Substitutions in an antibody Fv against a Streptomyces PqqD family protein

The starting design was an antibody Fv that laid its heavy-chain CDR-H3 across a strand and neighbouring helices of a Streptomyces PqqD family protein, with the light chain alongside. All structures and binding effects here were computed, not measured.

Target: MRVLPGRGVTATVLENGELLLSKAGGDTYKFAPHTAALWIALRQHDGDPAEAANALAELWNAECVLIRAELEMWVDELRAAELCRVEG

Starting Fv: VH: EVQLVESGGGLVQPGGSLRLSCAASGFTFSNYPMHWVRQAPGKGLEWVAYINTYDGSTSYADSVKGRFTISADTSKNTAYLQMNSLRAEDTAVYYCARSMPIPGGDNHKGFTNLLAYWGQGTLVTVSS VL: DIQMTQSPSSLSASVGDRVTITCRASQSISSFLAWYQQKPGKAPKLLIYSASSLKSGVPSRFSGSRSGTDFTLTISSLQPEDFATYYCQQKEDLPLTFGQGTKVEIK

The two are predicted to dock like this:
Amino acid sequence: MRVLPGRGVTATVLENGELLLSKAGGDTYKFAPHTAALWIALRQHDGDPAEAANALAELWNAECVLIRAELEMWVDELRAAELCRVEG
Amino acid sequence: EVQLVESGGGLVQPGGSLRLSCAASGFTFSNYPMHWVRQAPGKGLEWVAYINTYDGSTSYADSVKGRFTISADTSKNTAYLQMNSLRAEDTAVYYCARSMPIPGGDNHKGFTNLLAYWGQGTLVTVSS
Amino acid sequence: DIQMTQSPSSLSASVGDRVTITCRASQSISSFLAWYQQKPGKAPKLLIYSASSLKSGVPSRFSGSRSGTDFTLTISSLQPEDFATYYCQQKEDLPLTFGQGTKVEIK
Repeated sequence: MRVLPGRGVTATVLENGELLLSKAGGDTYKFAPHTAALWIALRQHDGDPAEAANALAELWNAECVLIRAELEMWVDELRAAELCRVEG
Repeated sequence: EVQLVESGGGLVQPGGSLRLSCAASGFTFSNYPMHWVRQAPGKGLEWVAYINTYDGSTSYADSVKGRFTISADTSKNTAYLQMNSLRAEDTAVYYCARSMPIPGGDNHKGFTNLLAYWGQGTLVTVSS
Repeated sequence: DIQMTQSPSSLSASVGDRVTITCRASQSISSFLAWYQQKPGKAPKLLIYSASSLKSGVPSRFSGSRSGTDFTLTISSLQPEDFATYYCQQKEDLPLTFGQGTKVEIK
């Protein structure tokens, strides 16, 4: 399973750590730094949610199963908004 | 484990005041918006208030604007609902709920409004 | 404000029946709709988010679908533990609004 940016979606990490996801010809969505870290971890781990959740759990000293569940729900919402796509 | 525990409910006369607390644990409090939702006896669910714990912005249902104030103390991992000028129609079980991760600004695009975790509720009764 | 019209307000069904509950939004909410189950004396429990995504641990007999502004919760084979009130909720924008609820009673 590999989570990728949606087609025509531009991702920008701002200096304050916020994430902007912009659809071509469409809306722009802004996410706080904690949420931006979910996206960044996916990018750093080839879109693999399991690897991203493991990395975030270690970084945040948190339970991986909880992080994984939240990451998956967030990915599902991004997919519903066409901000990401899933391969595999 | 995510836990939300409401407290502060009780019997109060019309025109009175009450402060509800929602003690949170199992997550980094400042990363998740908090909501209050109420349910009058035998009735449906009504959203009451929202606080973005990242930037402090708030929103209220029209039925409570000017009377209720939502706040948060990140050092105590606790959200509050200050209820003033209480009316009989405010009688309800009050739930706090945690949504998904905070967007860095505008949250009306649907990403922070999923009420994934709920407390067990605290009863507020407004009666003479 | 976005209004959610939920139907029916109540229903009775036998164990094993297929049950369908519908919600209509007064305007487009994309797929930003959640379904909750509430048993007497308990807090609501999230079942479905993003119109059709099943929350972890929720039985596969529950499903959700969307057609435009019409949303459907389906229980494919009703079980005794499914006796509850069900609510839809739009999460597109504030104020958050819920359907009026559907009470499901087991015959």

HC and LC mark heavy- and light-chain residues, numbered sequentially along each chain; unmarked residues are the target's. CDR-H3 made backbone hydrogen bonds with K30 and A32, while CDR-H1 reached H34 and E70. Each step was compared with the reference, the best design up to then.

Step 1 was LC Y49->W, at a framework tyrosine that lay against M73 and D76 and hydrogen-bonded to D76. The mutant was predicted to bind far less avidly than the reference. It could not be placed reliably on the target. Tryptophan is bulkier and lacks the hydroxyl, and either difference may have mattered.

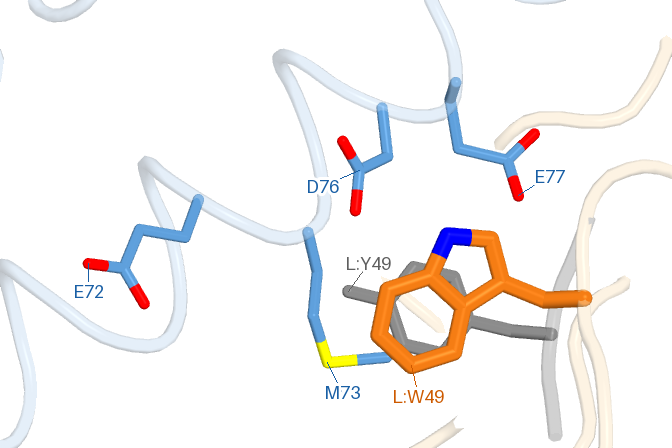
LC Y49->W near M73, D76 and E77, with the old side chain gray, the new one orange and target residues blue. Dashes in these pictures mark polar contacts in a single prediction; the text follows the consensus of the predictions, so the two can differ.

Step 2, HC P103->N, replaced a CDR-H3 proline resting on F31. Introducing it left predicted affinity about unchanged, and it was not kept. Asparagine still contacted F31, suggesting that the proline ring was dispensable. Elsewhere, HC R98 lost its salt bridge to E70, and HC P101 gained contact with E70.

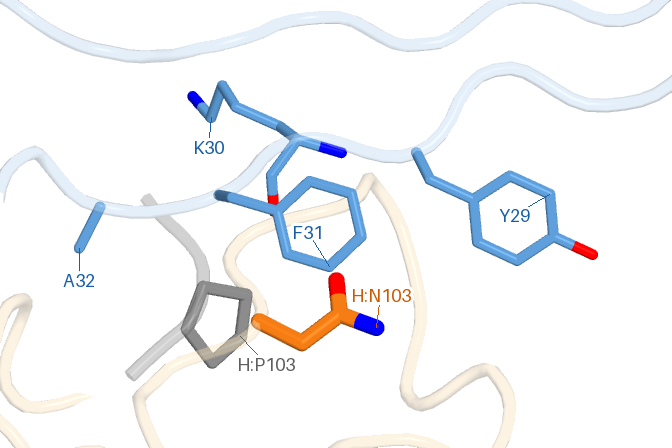
HC P103->N near K30, F31 and A32.

Step 3, HC L114->H, changed a CDR-H3 leucine that only grazed M73 and E77. The predicted affinity trailed the reference's by a wide margin. No dependable binding pose emerged. Such faint contacts hardly explained this, though the leucine may have supported the loop itself.

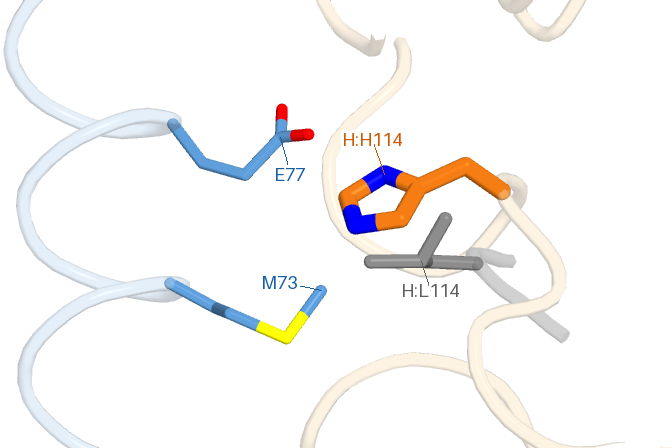
HC L114->H near M73 and E77.

Step 4 was HC P101->Y, at a CDR-H3 proline that sat against T35. The modelled interaction gained strength, and this variant became the reference. Tyrosine kept T35, took over packing against W74 from HC M100, and hydrogen-bonded to the backbone of E70 and W74. A long aromatic side chain with a polar tip seemed well suited to reaching that helix.

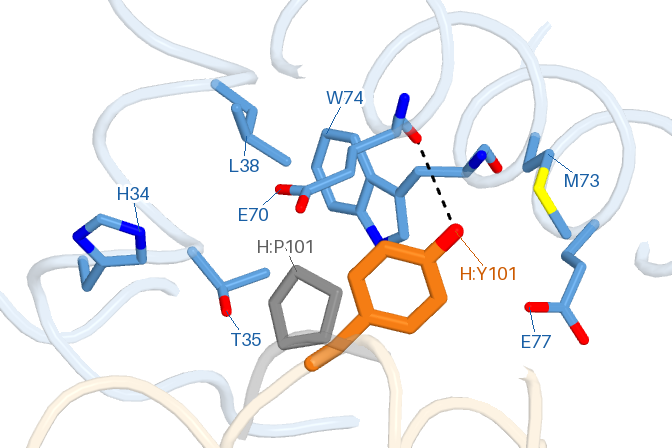
HC P101->Y near T35, E70 and W74.

Step 5 combined LC Y49->R/S50->A/S53->I. The tyrosine had contacted M73, D76 and E77, while both CDR-L2 serines merely skirted that helix. The predicted binding outlook was strongly negative. Arginine formed a salt bridge with D76 but lost E77, isoleucine leaned on D76, and alanine made little contact. Pairing charges evidently did not suffice, although no single substitution could be blamed.

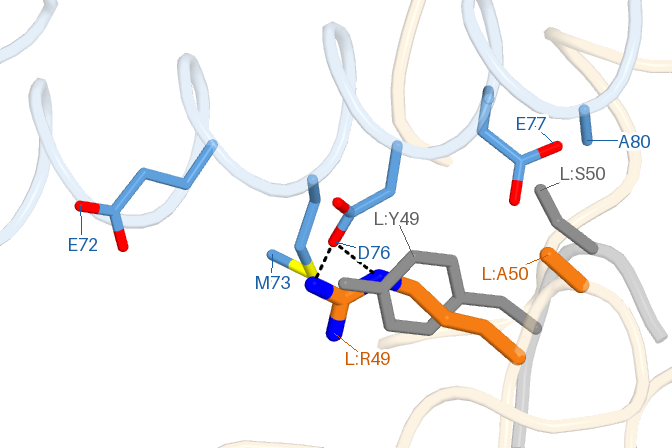
LC Y49->R/S50->A near M73, D76, E77 and A80.

Step 6, LC S31->T, altered a CDR-L1 serine at the fringe of A80 and A81. Against the reference, it was predicted to leave binding much the same, and it was set aside. Threonine rested on A80, a small peripheral contact that apparently added little.

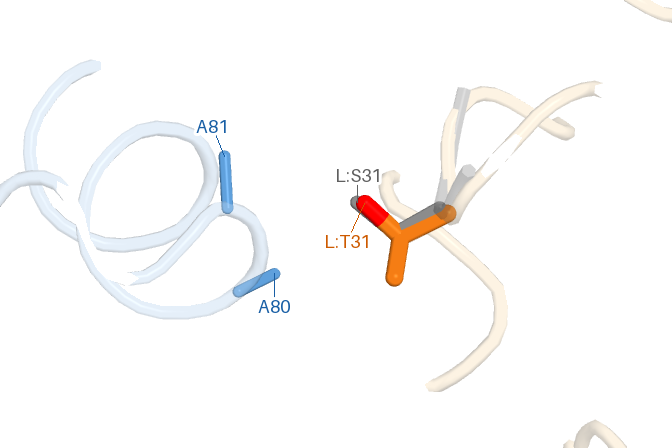
LC S31->T near A80 and A81.

Step 7, HC Y101->A, removed the ring that lay on T35 and W74 and the hydroxyl's bonds to the helix backbone. The mutant was expected to bind less avidly than the reference. Alanine retained only T35, presumably being too short to reach W74.

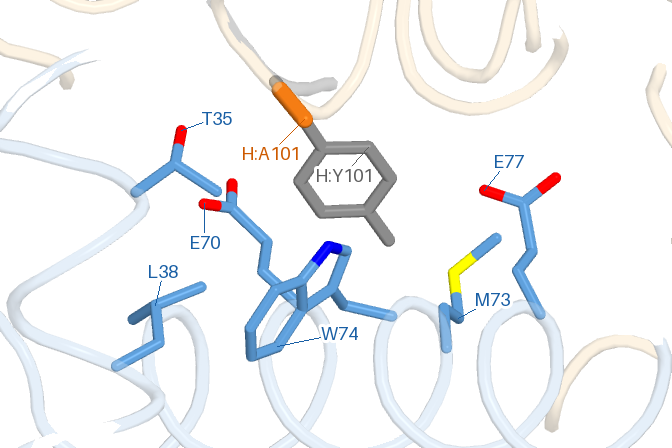
HC Y101->A near T35, E70 and W74.

Step 8 was LC S50->K, at the serine lightly touching D76, E77 and A80. Introducing it sharply decreased predicted affinity. The model found no trustworthy pose. The nearby acids might have welcomed a positive charge, but there may have been too little room for lysine.

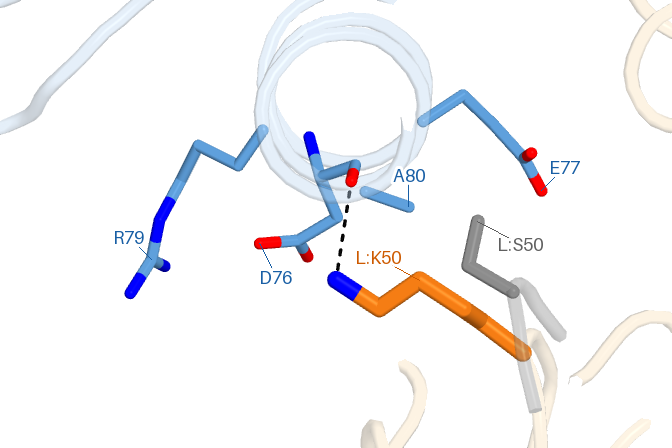
LC S50->K near D76, E77 and A80.

Step 9 combined HC Y101->T/K109->V with LC K91->H. The tyrosine had engaged T35, E70 and W74, the HC lysine had lain against Y29, and the CDR-L3 lysine had formed a salt bridge with E77. The computed affinity fell far short of the reference's. The complex could not be modelled with confidence, and the loss could not be apportioned among the substitutions.

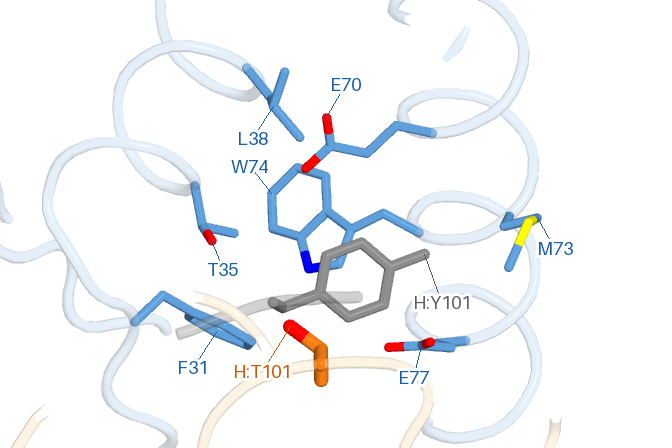
HC Y101->T near T35, E70 and W74.

Step 10, HC F111->R, replaced a CDR-H3 phenylalanine nestled among Y29, F31, E77, L78, A81 and L83. The modelled interaction lost a great deal of strength. Arginine held no stable contact with the target, probably because this largely hydrophobic pocket was a poor home for a charge. New contacts elsewhere, including HC Y101 with E77 and HC G105 with E18, did not compensate.

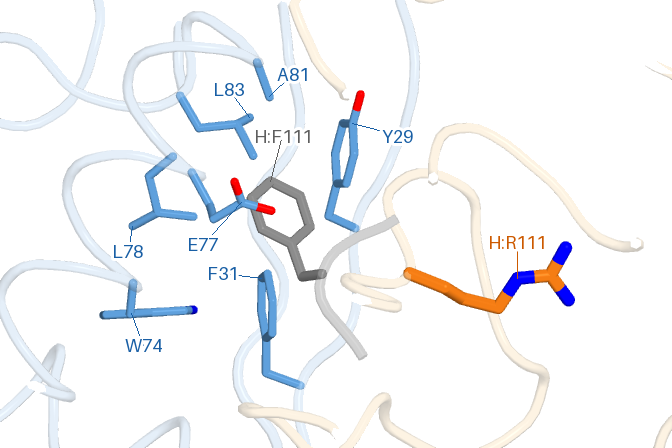
HC F111->R near Y29, F31, L78 and L83.

Step 11 tested LC K91->H alone, at the lysine paired with E77. The predicted outlook for binding was negative. Histidine, shorter and mostly uncharged, scarcely reached E77, so the missing salt bridge was the likely cause. The drop was smaller than in step 9, implying that the HC substitutions had also contributed there.

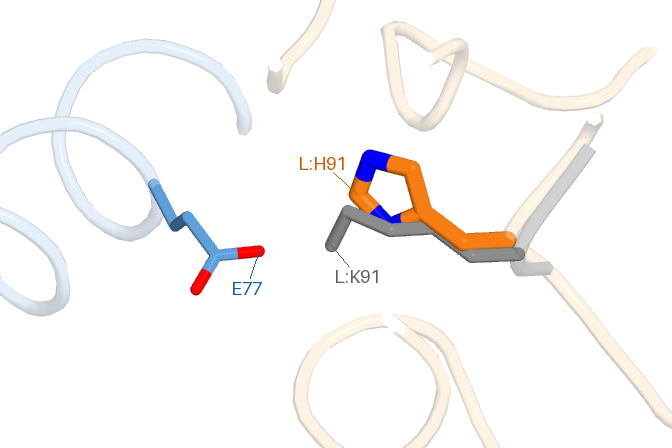
LC K91->H near E77.

Step 12, HC Y101->G, stripped away the side chain that met T35, W74 and the E70 backbone. Against the reference, it was predicted to give a poorer binder. Glycine only brushed T35 and left the helix contacts unmade, which probably outweighed a new contact between LC S53 and D76.

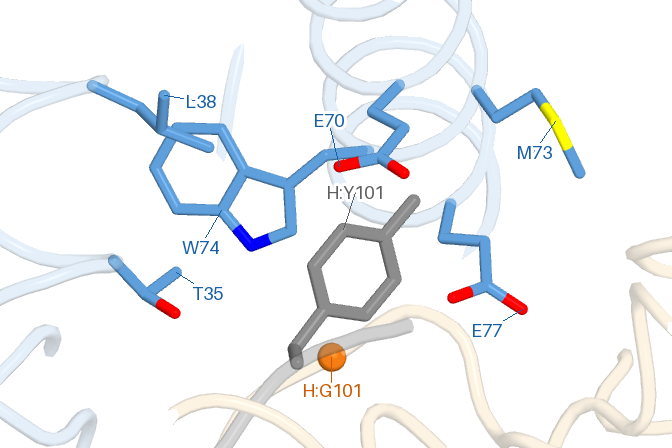
HC Y101->G near T35, E70 and W74.

Step 13 was LC F32->P, at a CDR-L1 phenylalanine in marginal contact with A81. The mutant was expected to bind less avidly than the reference. Proline settled against A80 and HC F111 gained W74, so the contacts did not explain the decline. Proline may have distorted CDR-L1.

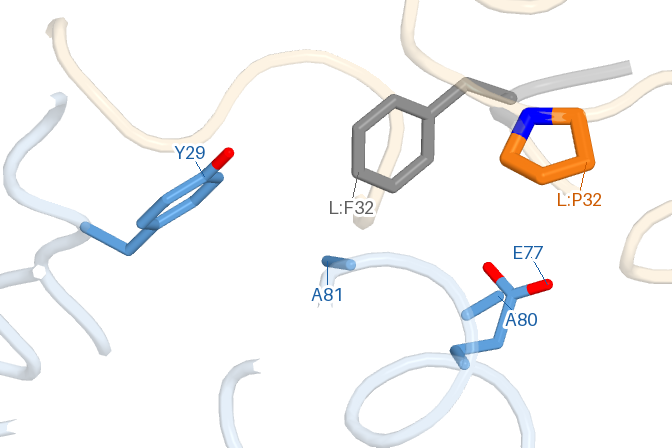
LC F32->P near A80 and A81.

Step 14, HC Y101->L, put an aliphatic side chain in place of the tyrosine that packed on T35 and W74 and bonded to the helix backbone. Introducing it decreased predicted affinity. Leucine reached L38 and W74 but lost T35 and the hydrogen bonds. Together with alanine and glycine, this suggested that tyrosine's ring and hydroxyl offered more than hydrophobic bulk alone.

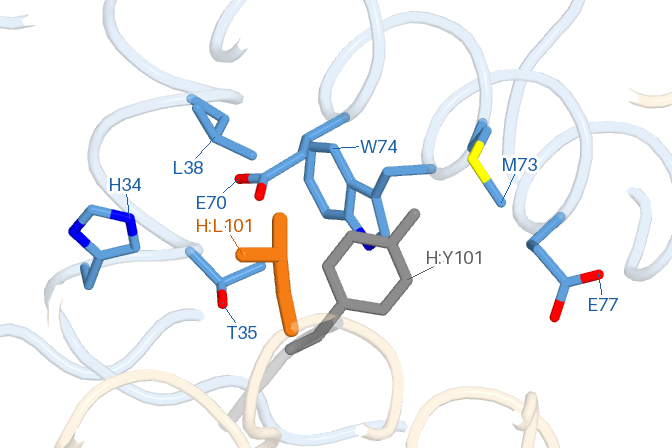
HC Y101->L near T35, L38 and W74.

Step 15, HC I102->G, changed a CDR-H3 isoleucine whose side chain rested on A32 and whose backbone hydrogen-bonded to A32 and T35. The predicted affinity exceeded the reference's, and the substitution was carried forward. Glycine preserved the backbone bonds, HC Y101 gained hydrogen bonds to E77 and the M73 backbone, and HC Y54 packed against E18. Losing a branched side chain may have let the loop seat better.

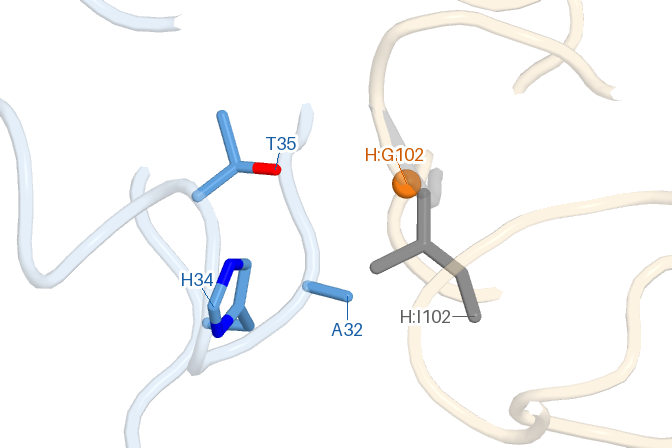
HC I102->G near A32, H34 and T35.

Step 16 combined HC Y32->D/P103->D with LC S53->Y. The CDR-H1 tyrosine had hydrogen-bonded to H34 and E70, the proline by now only skimmed K30, F31 and A32, and the serine just reached D76. The modelled interaction gained strength, making this the new reference. HC D32 kept the H34 bond but gave up E70, which HC Y117 picked up. LC Y53 lay against D76, while HC D103 stayed peripheral. HC F29 gained H34 and W60, though HC N31 and HC Y101 shed some contacts. The rearranged CDR-H1 and the added ring were both plausible contributors, but no substitution was tested alone.

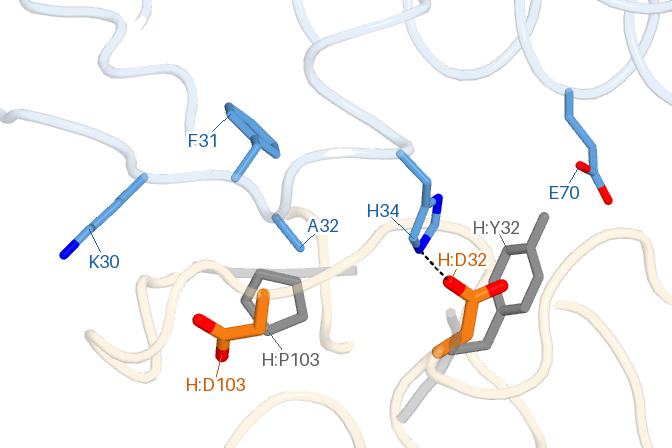
HC Y32->D/P103->D near K30, F31, A32, H34 and E70.

Step 17 was LC S50->Y, at a serine that now sat against E77 and hydrogen-bonded to it. The predicted binding outlook was strongly negative. Tyrosine packed on E77 and A80 and bonded to the A80 backbone, but the E77 hydrogen bonds from both this position and HC Y101 disappeared, as did a contact between LC F32 and Y29. As with lysine, a large side chain probably crowded the site.

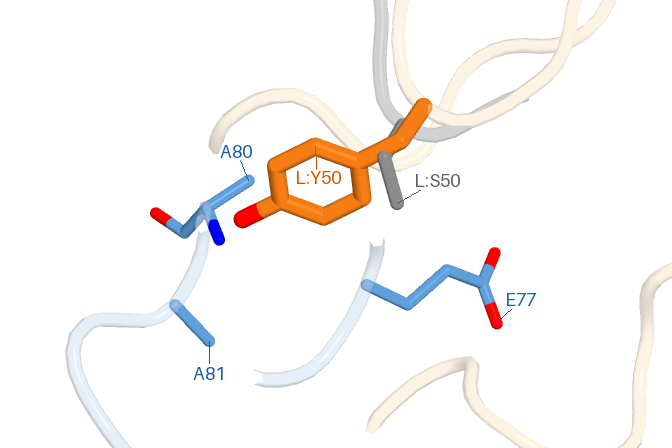
LC S50->Y near E77, A80 and A81.

The best design came from step 16 and carried HC Y32->D/P101->Y/I102->G/P103->D and LC S53->Y. It was predicted to bind far better than the starting Fv, with a confidently modelled interface.

Final Fv: VH: EVQLVESGGGLVQPGGSLRLSCAASGFTFSNDPMHWVRQAPGKGLEWVAYINTYDGSTSYADSVKGRFTISADTSKNTAYLQMNSLRAEDTAVYYCARSMYGDGGDNHKGFTNLLAYWGQGTLVTVSS VL: DIQMTQSPSSLSASVGDRVTITCRASQSISSFLAWYQQKPGKAPKLLIYSASYLKSGVPSRFSGSRSGTDFTLTISSLQPEDFATYYCQQKEDLPLTFGQGTKVEIK

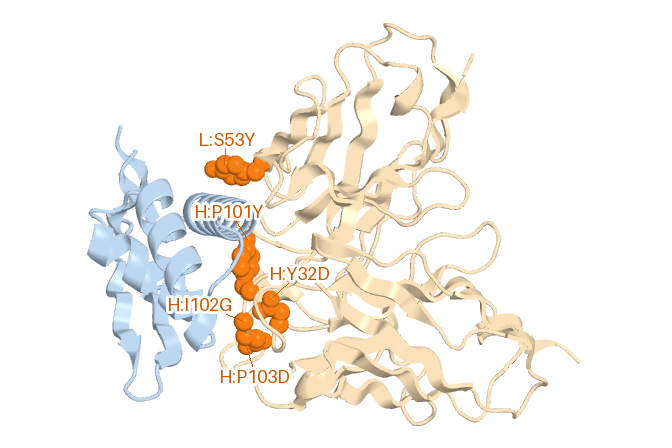
The whole final complex, with the target pale blue, the binder pale orange and side chains that differ from the start as orange spheres.

Overall, the predictions favored phenylalanine at HC 111 in the hydrophobic pocket formed by Y29, F31, L78 and L83, and tyrosine at HC 101 to pack on W74 and hydrogen-bond along its helix. Glycine suited HC 102, where the backbone did the bonding to A32 and T35. The acidic D76 and E77 were best served by tyrosine at LC 49, a small serine at LC 50 and lysine at LC 91. LC 31 and HC 103 tolerated the changes tried, and the aspartates at HC 32 and HC 103 and tyrosine at LC 53 were supported only as a set.

The predictions argued against a charge in the pocket, bulk at LC 50, tryptophan at LC 49, histidine at LC 91, and smaller replacements for HC Y101. They also favored retaining HC L114 and LC F32, even though neither had much target contact when it was tested.